# A nanobody against an RNA-binding S4 domain-containing protein

The chemical problem here is a mixed surface: exposed strands and loops place greasy side chains right beside arginines and polar groups. A binder has to cover the former without leaving the latter short of partners.

The target is an RNA-binding S4 domain-containing protein from Rhodobacterales: MSQEARLRVDKWLWQARFFKTRGLAAELVGSGQLRLNGAHVRKAAQVVKPGDTLTFPQGGRIRVIRVLGIGTRRGPAPEAQALYHDLTPEVPRDPAAPAAGPAPSRRERDRARALKRSALE

The starting binder is a nanobody: QVQLVESGGGLVQPGGSLRLSCAASGSTYTYIFRGWYRQAPGKQRELVAHIFPNGDTNYADSVKGRFTISRDNAKNTVYLQMNSLKPEDTAVYYCNEMGVDSGSGSGRNVKYYDSWGQGTQVTVSS

The predicted pose of the binder on its target:
């Protein structure tokens, strides 16, 4: 019988670099907005294992993440990205929202956001 | 609002098979997963299987290798093929969809919703 690796969900979220600090990950878990395999997480000590699916708000969207592994540390981004499969659906824009006429290109807006994000990291 | 209707339950002998269907109407643009839960008398509702928009699946350990979740996007329907049924599979099976309010452009007030069917009884008994 093999022993399955497990880790507290707040530590795993930090290890996988979804949150900069373990405290921020713990705040998400405590808010009741995290789901594990569709069920609300209510226990502070909730653990995850490979194959579990996490659903949570982050960065103004809902992330859908399948756990692929439990790491030993919070490593660099490529190591962290190997711990999960990103299943986050593409959310279309609200079709009732005004589709503004041509404005500065979307590429220009996305580039500005990317530069701001990299400056913060 | 999403409305979910299950069908295909019934009485079957141990070792038998059933196929459950769940037809969805009023679907949102963005759903997180669809799936099946079950609840036996006196027990809490438990996960059976999920299917995600990209086609990935997830199963409870107790049903792996025996049950298969699938979908027909043209009919907006999710299926659960249940093989090698055991008496401990006896339960009411509920179809479920979890989604997110896609009307929010970008927001701090992202809301989930759960939609549940009325359930279909599966009884595995000699």
């Amino acid at each position: 019988m093999s022993q399955e690796a497990r880790l507290r969900v707040d530590k795993w979220l930090w290890q996988a670099r979804f949150f900069k600090t373990r405290g921020l990950a713990a705040e998400l878990v405590g808010s009741g907005q995290l789901r594990l395999n569709g069920a609300h997480v209510r226990k502070a000590a909730q653990v995850v294992k490979p194959g579990d699916t996490l659903t949570f708000p982050q960065g103004g969207r809902i992330r859908v993440i399948r756990v692929l592994g439990i790491g030993t540390r919070r490593g660099p981004a490529p190591e962290a990205q190997a711990l999960y499969h990103d299943l986050t659906p593409e959310v279309p824009r609200d079709p009732a929202a005004p589709a503004a006429g041509p404005a500065p290109s979307r590429r220009e807006r996305d580039r500005a956001r990317a530069l701001k994000r990299s400056a913060l990291e | 609002q999403v409305q979910l209707v299950e069908s295909g339950g019934g009485l079957v002998q141990p070792g038998g098979s059933l196929r459950l269907s769940c037809a969805a109407s009023g679907s949102t643009y963005t759903y997180i997963f669809r799936g099946w839960y079950r609840q036996a008398p006196g027990k809490q509702r438990e996960l059976v299987a999920h299917i995600f928009p990209n086609g990935d699946t997830n199963y409870a350990d107790s049903v792996k290798g025996r049950f298969t979740i699938s979908r027909d996007n043209a009919k907006n329907t999710v299926y659960l093929q249940m093989n090698s049924l055991k008496p401990e599979d006896t339960a009411v099976y509920y179809c479920n969809e979890m989604g997110v309010d896609s009307g929010s452009g970008s927001g701090r007030n992202v809301k989930y919703y759960d939609s549940w069917g009325q359930g279909t009884q599966v009884t595995v008994s000699s």

All structures and outcomes below are a model's predictions, plausible but unchecked by experiment. Numbering is sequential along each chain, not an antibody scheme, and residues belong to the binder unless marked as the target's. Each candidate is built on and compared with the incumbent, the best design so far, which stays unless I say otherwise.

## CDR2 and the neighboring loops

The first candidate is Y31->K + F52->E + N58->R. Y31 grazes target P89, F52 lies against target T53, V64 and L87, and N58 hydrogen-bonds to target N37. It is predicted to bind worse, and the model cannot place it reliably. Putting a carboxylate on a mostly nonpolar patch is a likely cost, though any of the mutations could contribute.

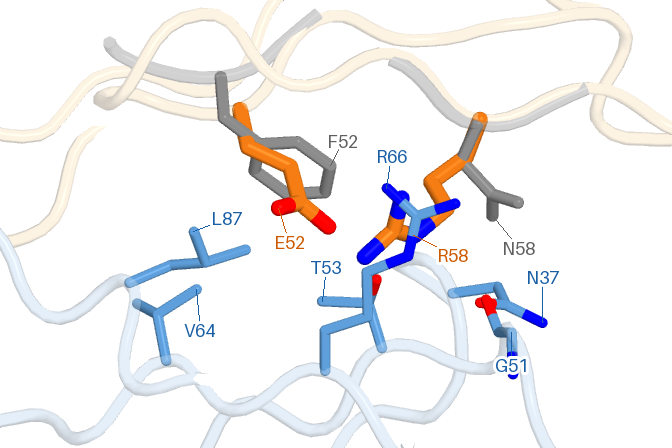
N58->R and F52->E near target N37, T53, V64, R66 and L87, with old side chains gray, new ones orange and target residues blue. These views use one predicted model apiece and draw its polar contacts as dashes; the text goes by what most predictions agree on, which may be fewer bonds.

In H50->Y + D56->V, the histidine rests on target N37, while the aspartate only brushes target R66, H85 and L87. The modelled interaction gets weaker, with no dependable pose. Tyrosine may crowd its spot, and valine removes a negative charge near an arginine.

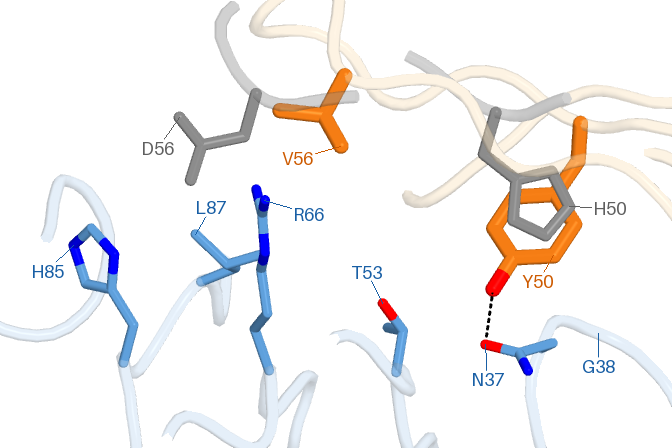
H50->Y and D56->V with target N37, G38, R66 and H85.

Next is T57->D + G103->Y. T57 makes a backbone hydrogen bond to target R66, and G103 skims target D94. Predicted binding is essentially unchanged, so the incumbent stays. Neither new residue holds a contact. The binder shifts, bringing framework Y37 onto target G38 in place of F33, while F52 leaves target T53 and V100 leaves target I62.

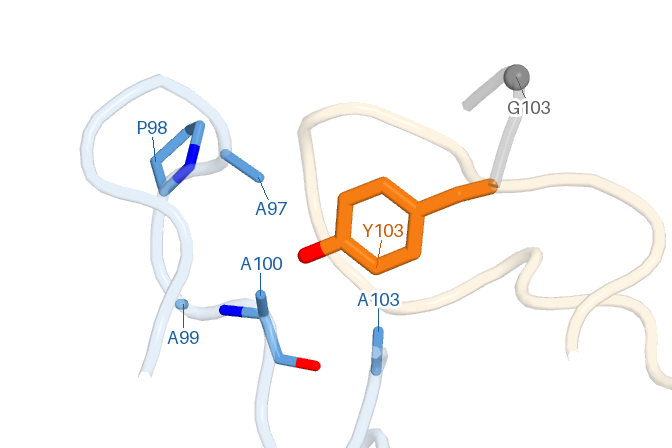
G103->Y with target A97, P98, A99 and A100.

Y29->R + N54->D + S102->R changes peripheral residues: Y29 has no lasting contact, N54 lightly touches target H85 and L87, and S102 grazes target P92 and D94. This is a poorer predicted binder, and its placement is uncertain. Such faint contacts don't explain the loss.

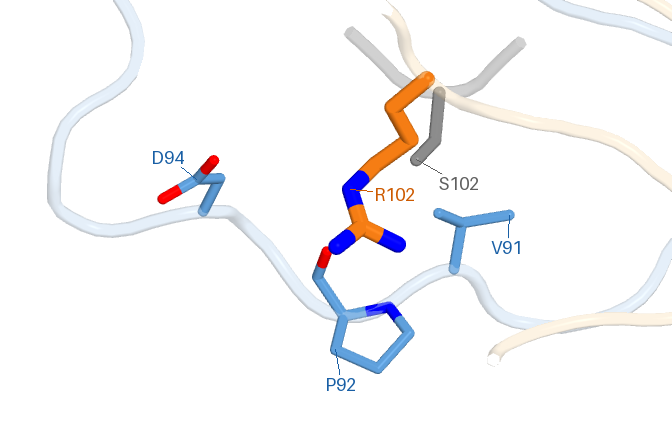
S102->R with target V91, P92 and D94.

## CDR1 and CDR3 along the target's strands

I32->F + F33->S + Y112->F alters residues that sit on target V64, on G38, and on T55 and I62, respectively. Y112 also hydrogen-bonds to the backbone of target F56. The combination is computed to be unfavorable and yields no trustworthy pose. Losing the tyrosine hydroxyl could matter, as could resizing the CDR1 side chains.

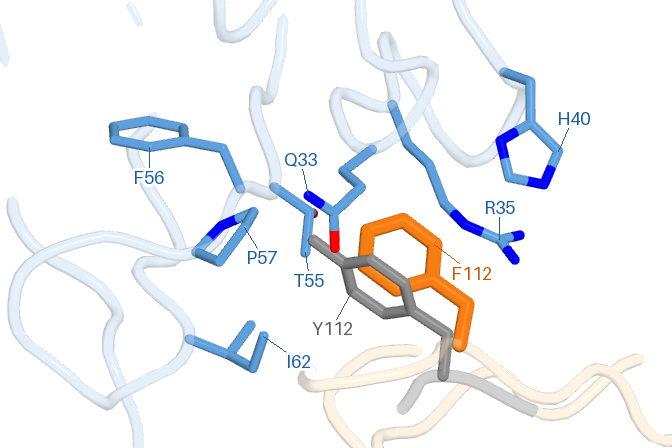
Y112->F with target T55, F56, P57 and I62.

With N58->K + M98->L, the contacts in play are N58's hydrogen bond to target N37 and M98's packing against target R35 and T55. Predicted binding weakens, and no convincing complex emerges. Like the earlier arginine, lysine at 58 may be unwelcome near target R66, but neither is tested alone.

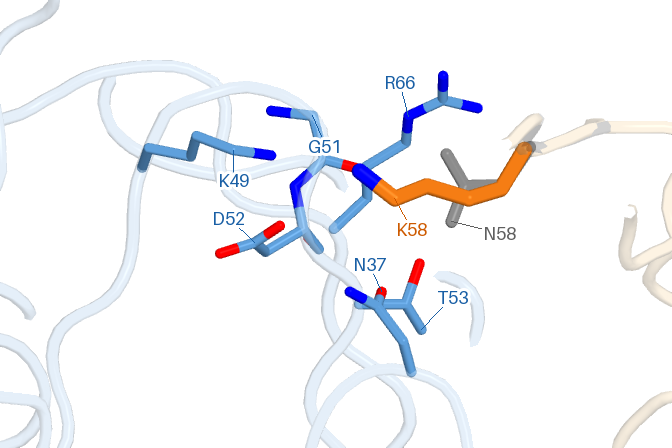
N58->K with target N37, K49, T53 and R66.

Y112->G + D114->T replaces the tyrosine lying over target T55 and I62 and the aspartate salt-bridged to target R35. The candidate is predicted to bind worse and finds no settled position. Glycine has no ring and threonine no charge, so both interactions are presumably forfeited.

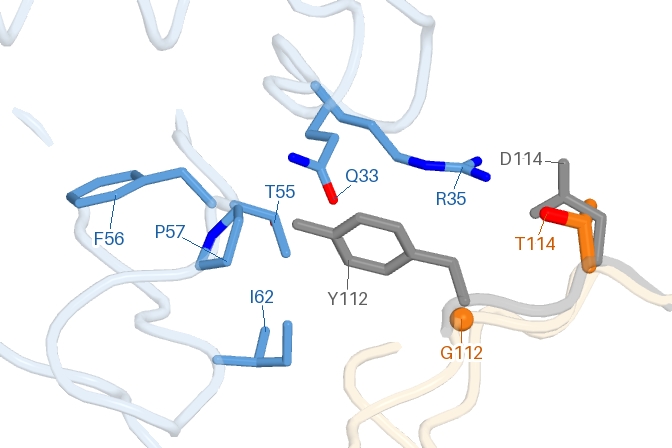
Y112->G and D114->T with target R35, T55, F56 and I62.

Now take T30->I + M98->L + G105->L. T30 contacts target V91, M98 contacts target R35 and T55, and G105 has no regular partner. The modelled interaction gets much stronger, making this the new incumbent. In a shifted pose, I30 covers target P89 as well as V91, L105 reaches target I62, and L98 keeps only target R35. R108 also gains a salt bridge to target E27, and V110 meets target P57. Extra nonpolar burial is a plausible reason. M98->L also appears in an earlier losing candidate, so it is no guarantee of improvement.

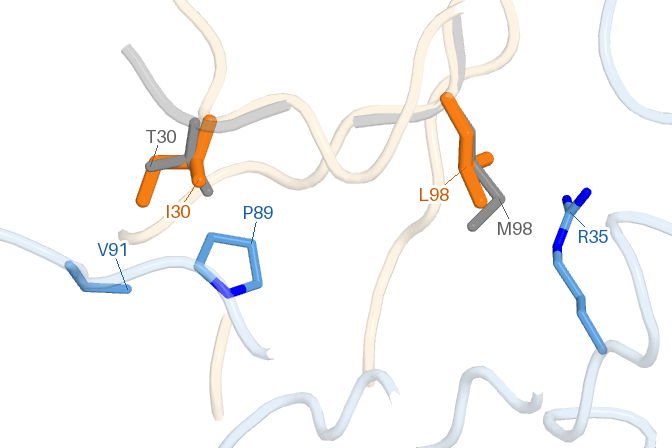
T30->I and M98->L with target R35, P89 and V91.

F52->T + D101->Y + G107->F follows. F52 spans target T53, V64 and L87, D101 has no steady partner, and G107 passes lightly by target P57, Q58 and G60. This is predicted to weaken binding sharply, leaving the pose unresolved. Threonine is probably too small to replace the ring, and phenylalanine may not fit where glycine sat.

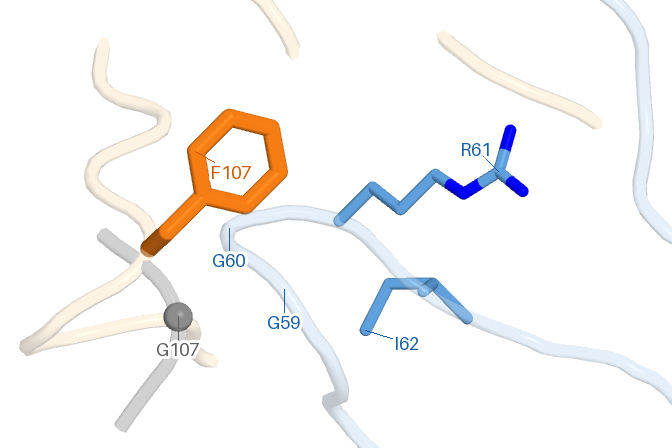
G107->F with target G59, G60, R61 and I62.

## Around target V64, R66 and L87

F52->M + N109->S changes the same ring on target T53, V64 and L87, plus an asparagine grazing target Q33. The result is a poorer predicted binder. M52 keeps target T53 and L87 but misses V64, and S109 holds no contact. As the binder moves, F33 reaches target T53 and the R108 salt bridge breaks. A flexible methionine seems to cover this patch less fully than a flat ring.

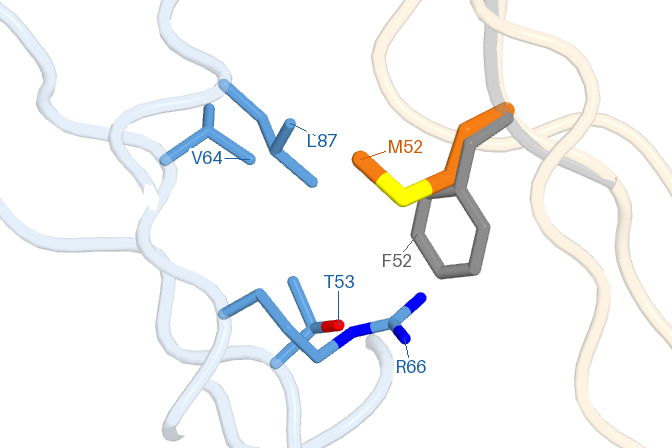
F52->M with target T53, V64, R66 and L87.

In N54->T + G103->S, N54 starts at the fringe of target H85 and L87, and G103 has no stable contact. The pair is computed to be favorable and becomes the incumbent. T54 now sits against target L87, perhaps helped by its methyl group, while S103 remains without a partner. The pose adjusts: V110 trades target I62 for Q33, L98 leaves target R35, and R108 loses target E27. Those rearrangements make credit hard to assign.

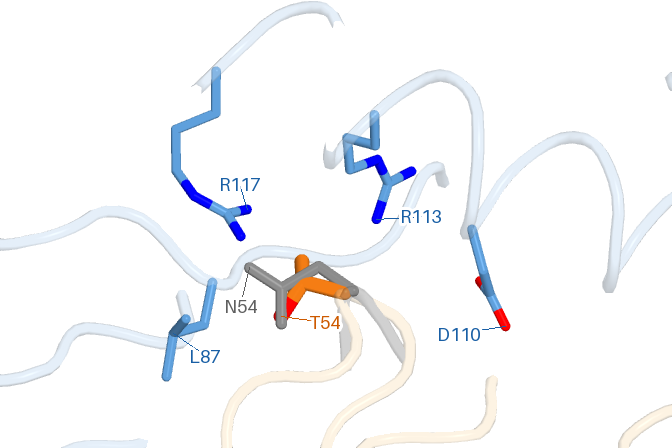
N54->T with target L87, D110, R113 and R117.

Then comes I32->N + T54->M + Y112->M. I32 rests on target I62 and V64, and T54 on target L87. Y112 now packs against target Q33, R35, T55 and I62 and hydrogen-bonds to the backbone of target Q33 and T55. Predicted binding is far worse, with no credible placement. Asparagine is a poor match for aliphatic neighbors, and methionine cannot reproduce tyrosine's ring and hydroxyl.

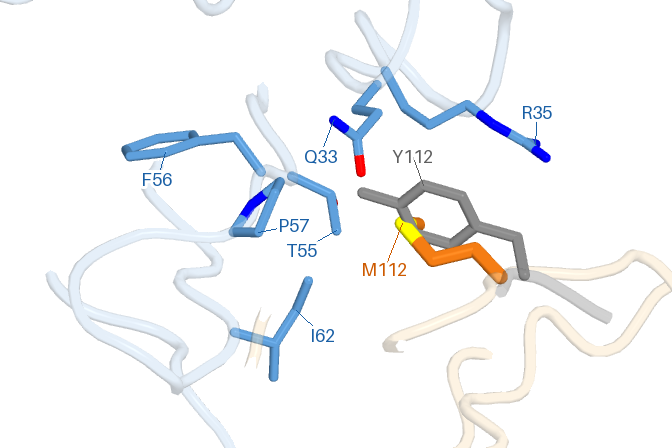
Y112->M with target Q33, R35, T55 and I62.

F52->M + N109->D + Y112->I revisits the ring over target V64, the asparagine beside target Q33 and the tyrosine across target T55 and I62. The modelled interaction gets much weaker, and the binder's position becomes uncertain. Removing both aromatics likely strips away too much packing.

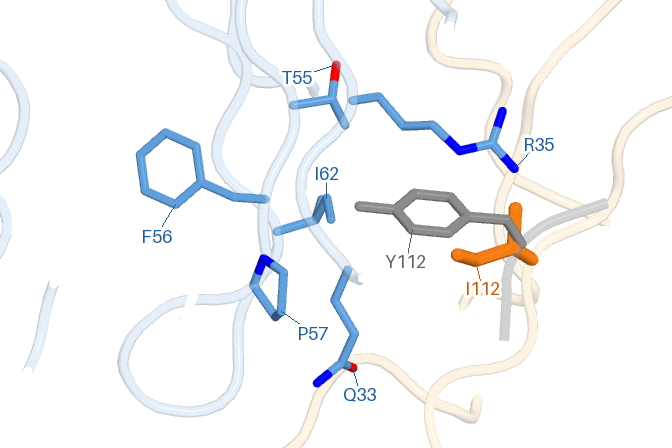
Y112->I with target Q33, R35, T55 and I62.

Consider D56->G + N58->A. In this incumbent, D56 salt-bridges target R66, hydrogen-bonds to target H85 and leans on target L87, while N58 only skirts target N37, G51, T53 and R66. The change is computed to be strongly unfavorable. G56 just grazes target L87, and A58 target T53 and R66. The binder slides, gaining contacts through P53 and L98 but pulling I30 off target P89, I32 off target V64 and V110 off target Q33. The missing carboxylate is the likeliest cause.

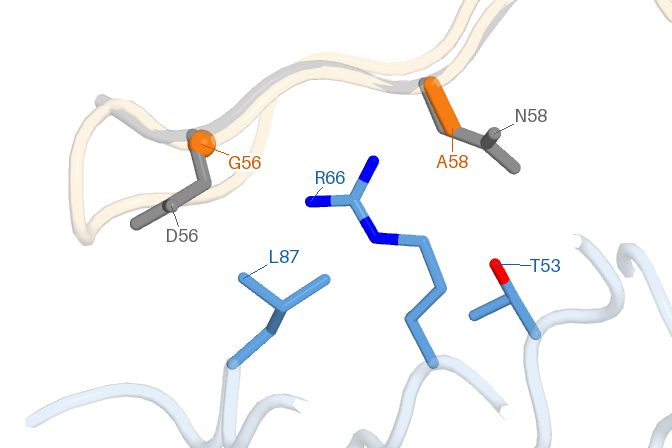
D56->G and N58->A with target T53, R66 and L87.

## The flanks of target I62

L105->S + R108->M + D114->E is all in CDR3. L105 lies on target R61 and I62, R108 brushes target Q33, and D114 pairs with target R35. It is a far poorer predicted binder. E114 preserves the salt bridge, but S105 and M108 hold no contacts. Although framework Y37 and L47 gain contacts in the altered pose, D56 loses target R66 and H85. Losing the leucine's packing may unseat the wider interface.

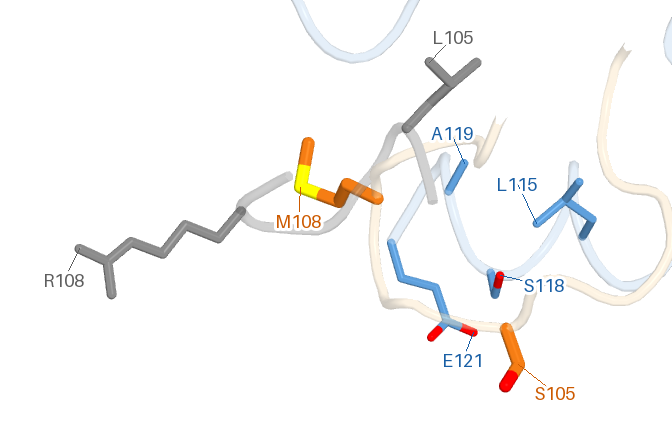
L105->S and R108->M with target L115, S118, A119 and E121.

For V100->R + N109->Q, the valine starts against target I62 and the asparagine at the edge of target Q33. This is predicted to weaken binding greatly. R100 hydrogen-bonds to the backbone of target G60 instead, and Q109 finds no lasting partner. L47, P53 and L98 pick up contacts, but I30, I32 and T54 lose target P89, V64 and L87, respectively. The new hydrogen bond apparently cannot pay for the displaced packing.

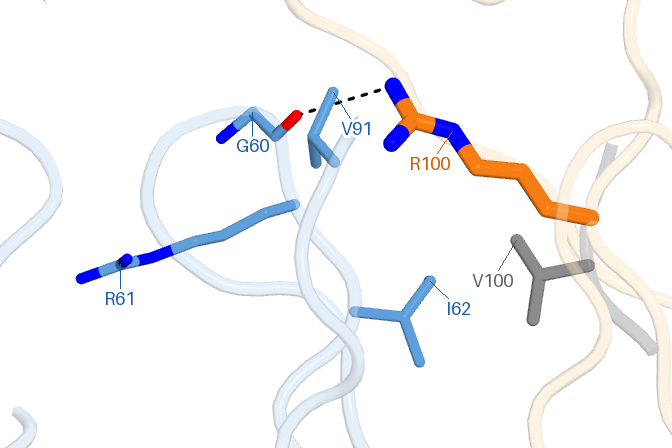
V100->R with target G60, R61, I62 and V91.

Y29->S + Y31->L replaces CDR1 tyrosines, the first without a steady contact and the second just reaching target P89. The candidate is predicted to bind better and takes over as incumbent. S29 still has no partner and L31 still only grazes target P89, so the contacts don't explain the gain. An effect on loop shape is one possibility.

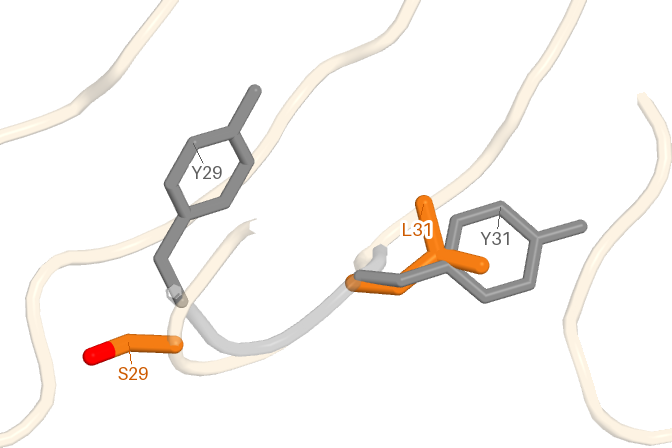
Y31->L and Y29->S, with no target residue close enough to be drawn.

In I32->Q + D56->Y + N109->D, I32 nestles against target T55, I62 and V64, D56 engages target R66, H85 and L87, and N109 now hydrogen-bonds to target Q33. The modelled interaction gets far weaker, without a reliable pose. Adding polarity to a greasy patch and removing the arginine's counter-charge probably both hurt.

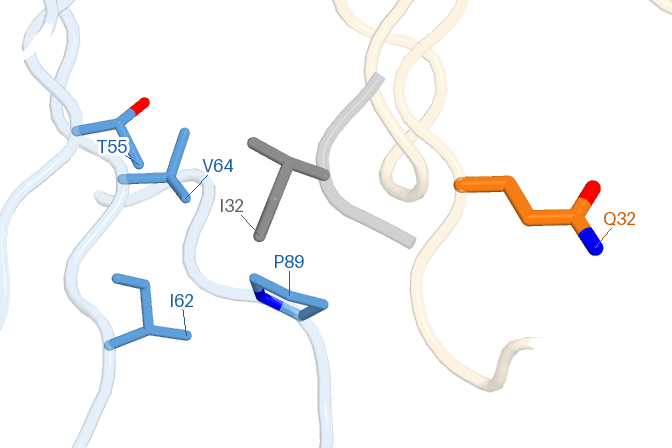
I32->Q with target T55, I62, V64 and P89.

## What this target wants

The best design carries Y29->S + T30->I + Y31->L + N54->T + M98->L + G103->S + G105->L. It is predicted to bind far better than the start, with a confidently modelled interface.

Its sequence is: QVQLVESGGGLVQPGGSLRLSCAASGSTSILIFRGWYRQAPGKQRELVAHIFPTGDTNYADSVKGRFTISRDNAKNTVYLQMNSLKPEDTAVYYCNELGVDSSSLSGRNVKYYDSWGQGTQVTVSS

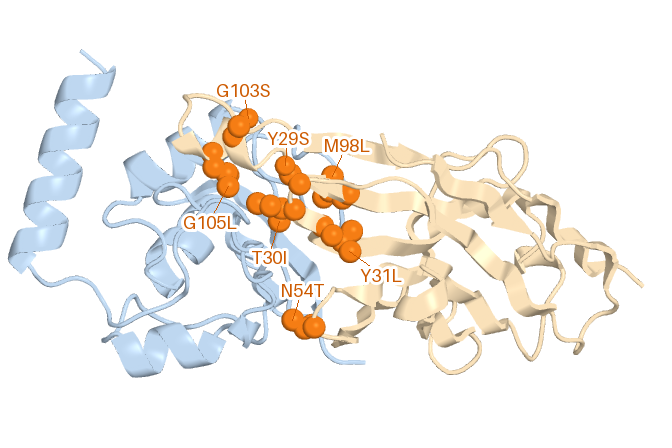
The final complex, with the target pale blue, the binder pale orange and side chains that differ from the start as orange spheres.

Mutations always come in groups here, so advice on any single position is an inference. The predictions favor aromatic anchors: F52 over target T53, V64 and L87, and Y112, which both packs and hydrogen-bonds around target Q33 and T55. They favor aliphatic I32, V100 and L105 around target I62, extended by I30 on target P89 and a compact T54 on target L87.

The polar edges appear to want carboxylates, with D56 facing target R66 and H85 and D114 facing target R35. Hydrogen bonds from residues 108 to 110 to target Q33, and from the T57 backbone to target R66, round out the modelled interface.

The predictions argue against replacing either aromatic anchor, putting polar or charged side chains at 32, 100 or 105, removing the acid at 56, or adding positive charge at 58.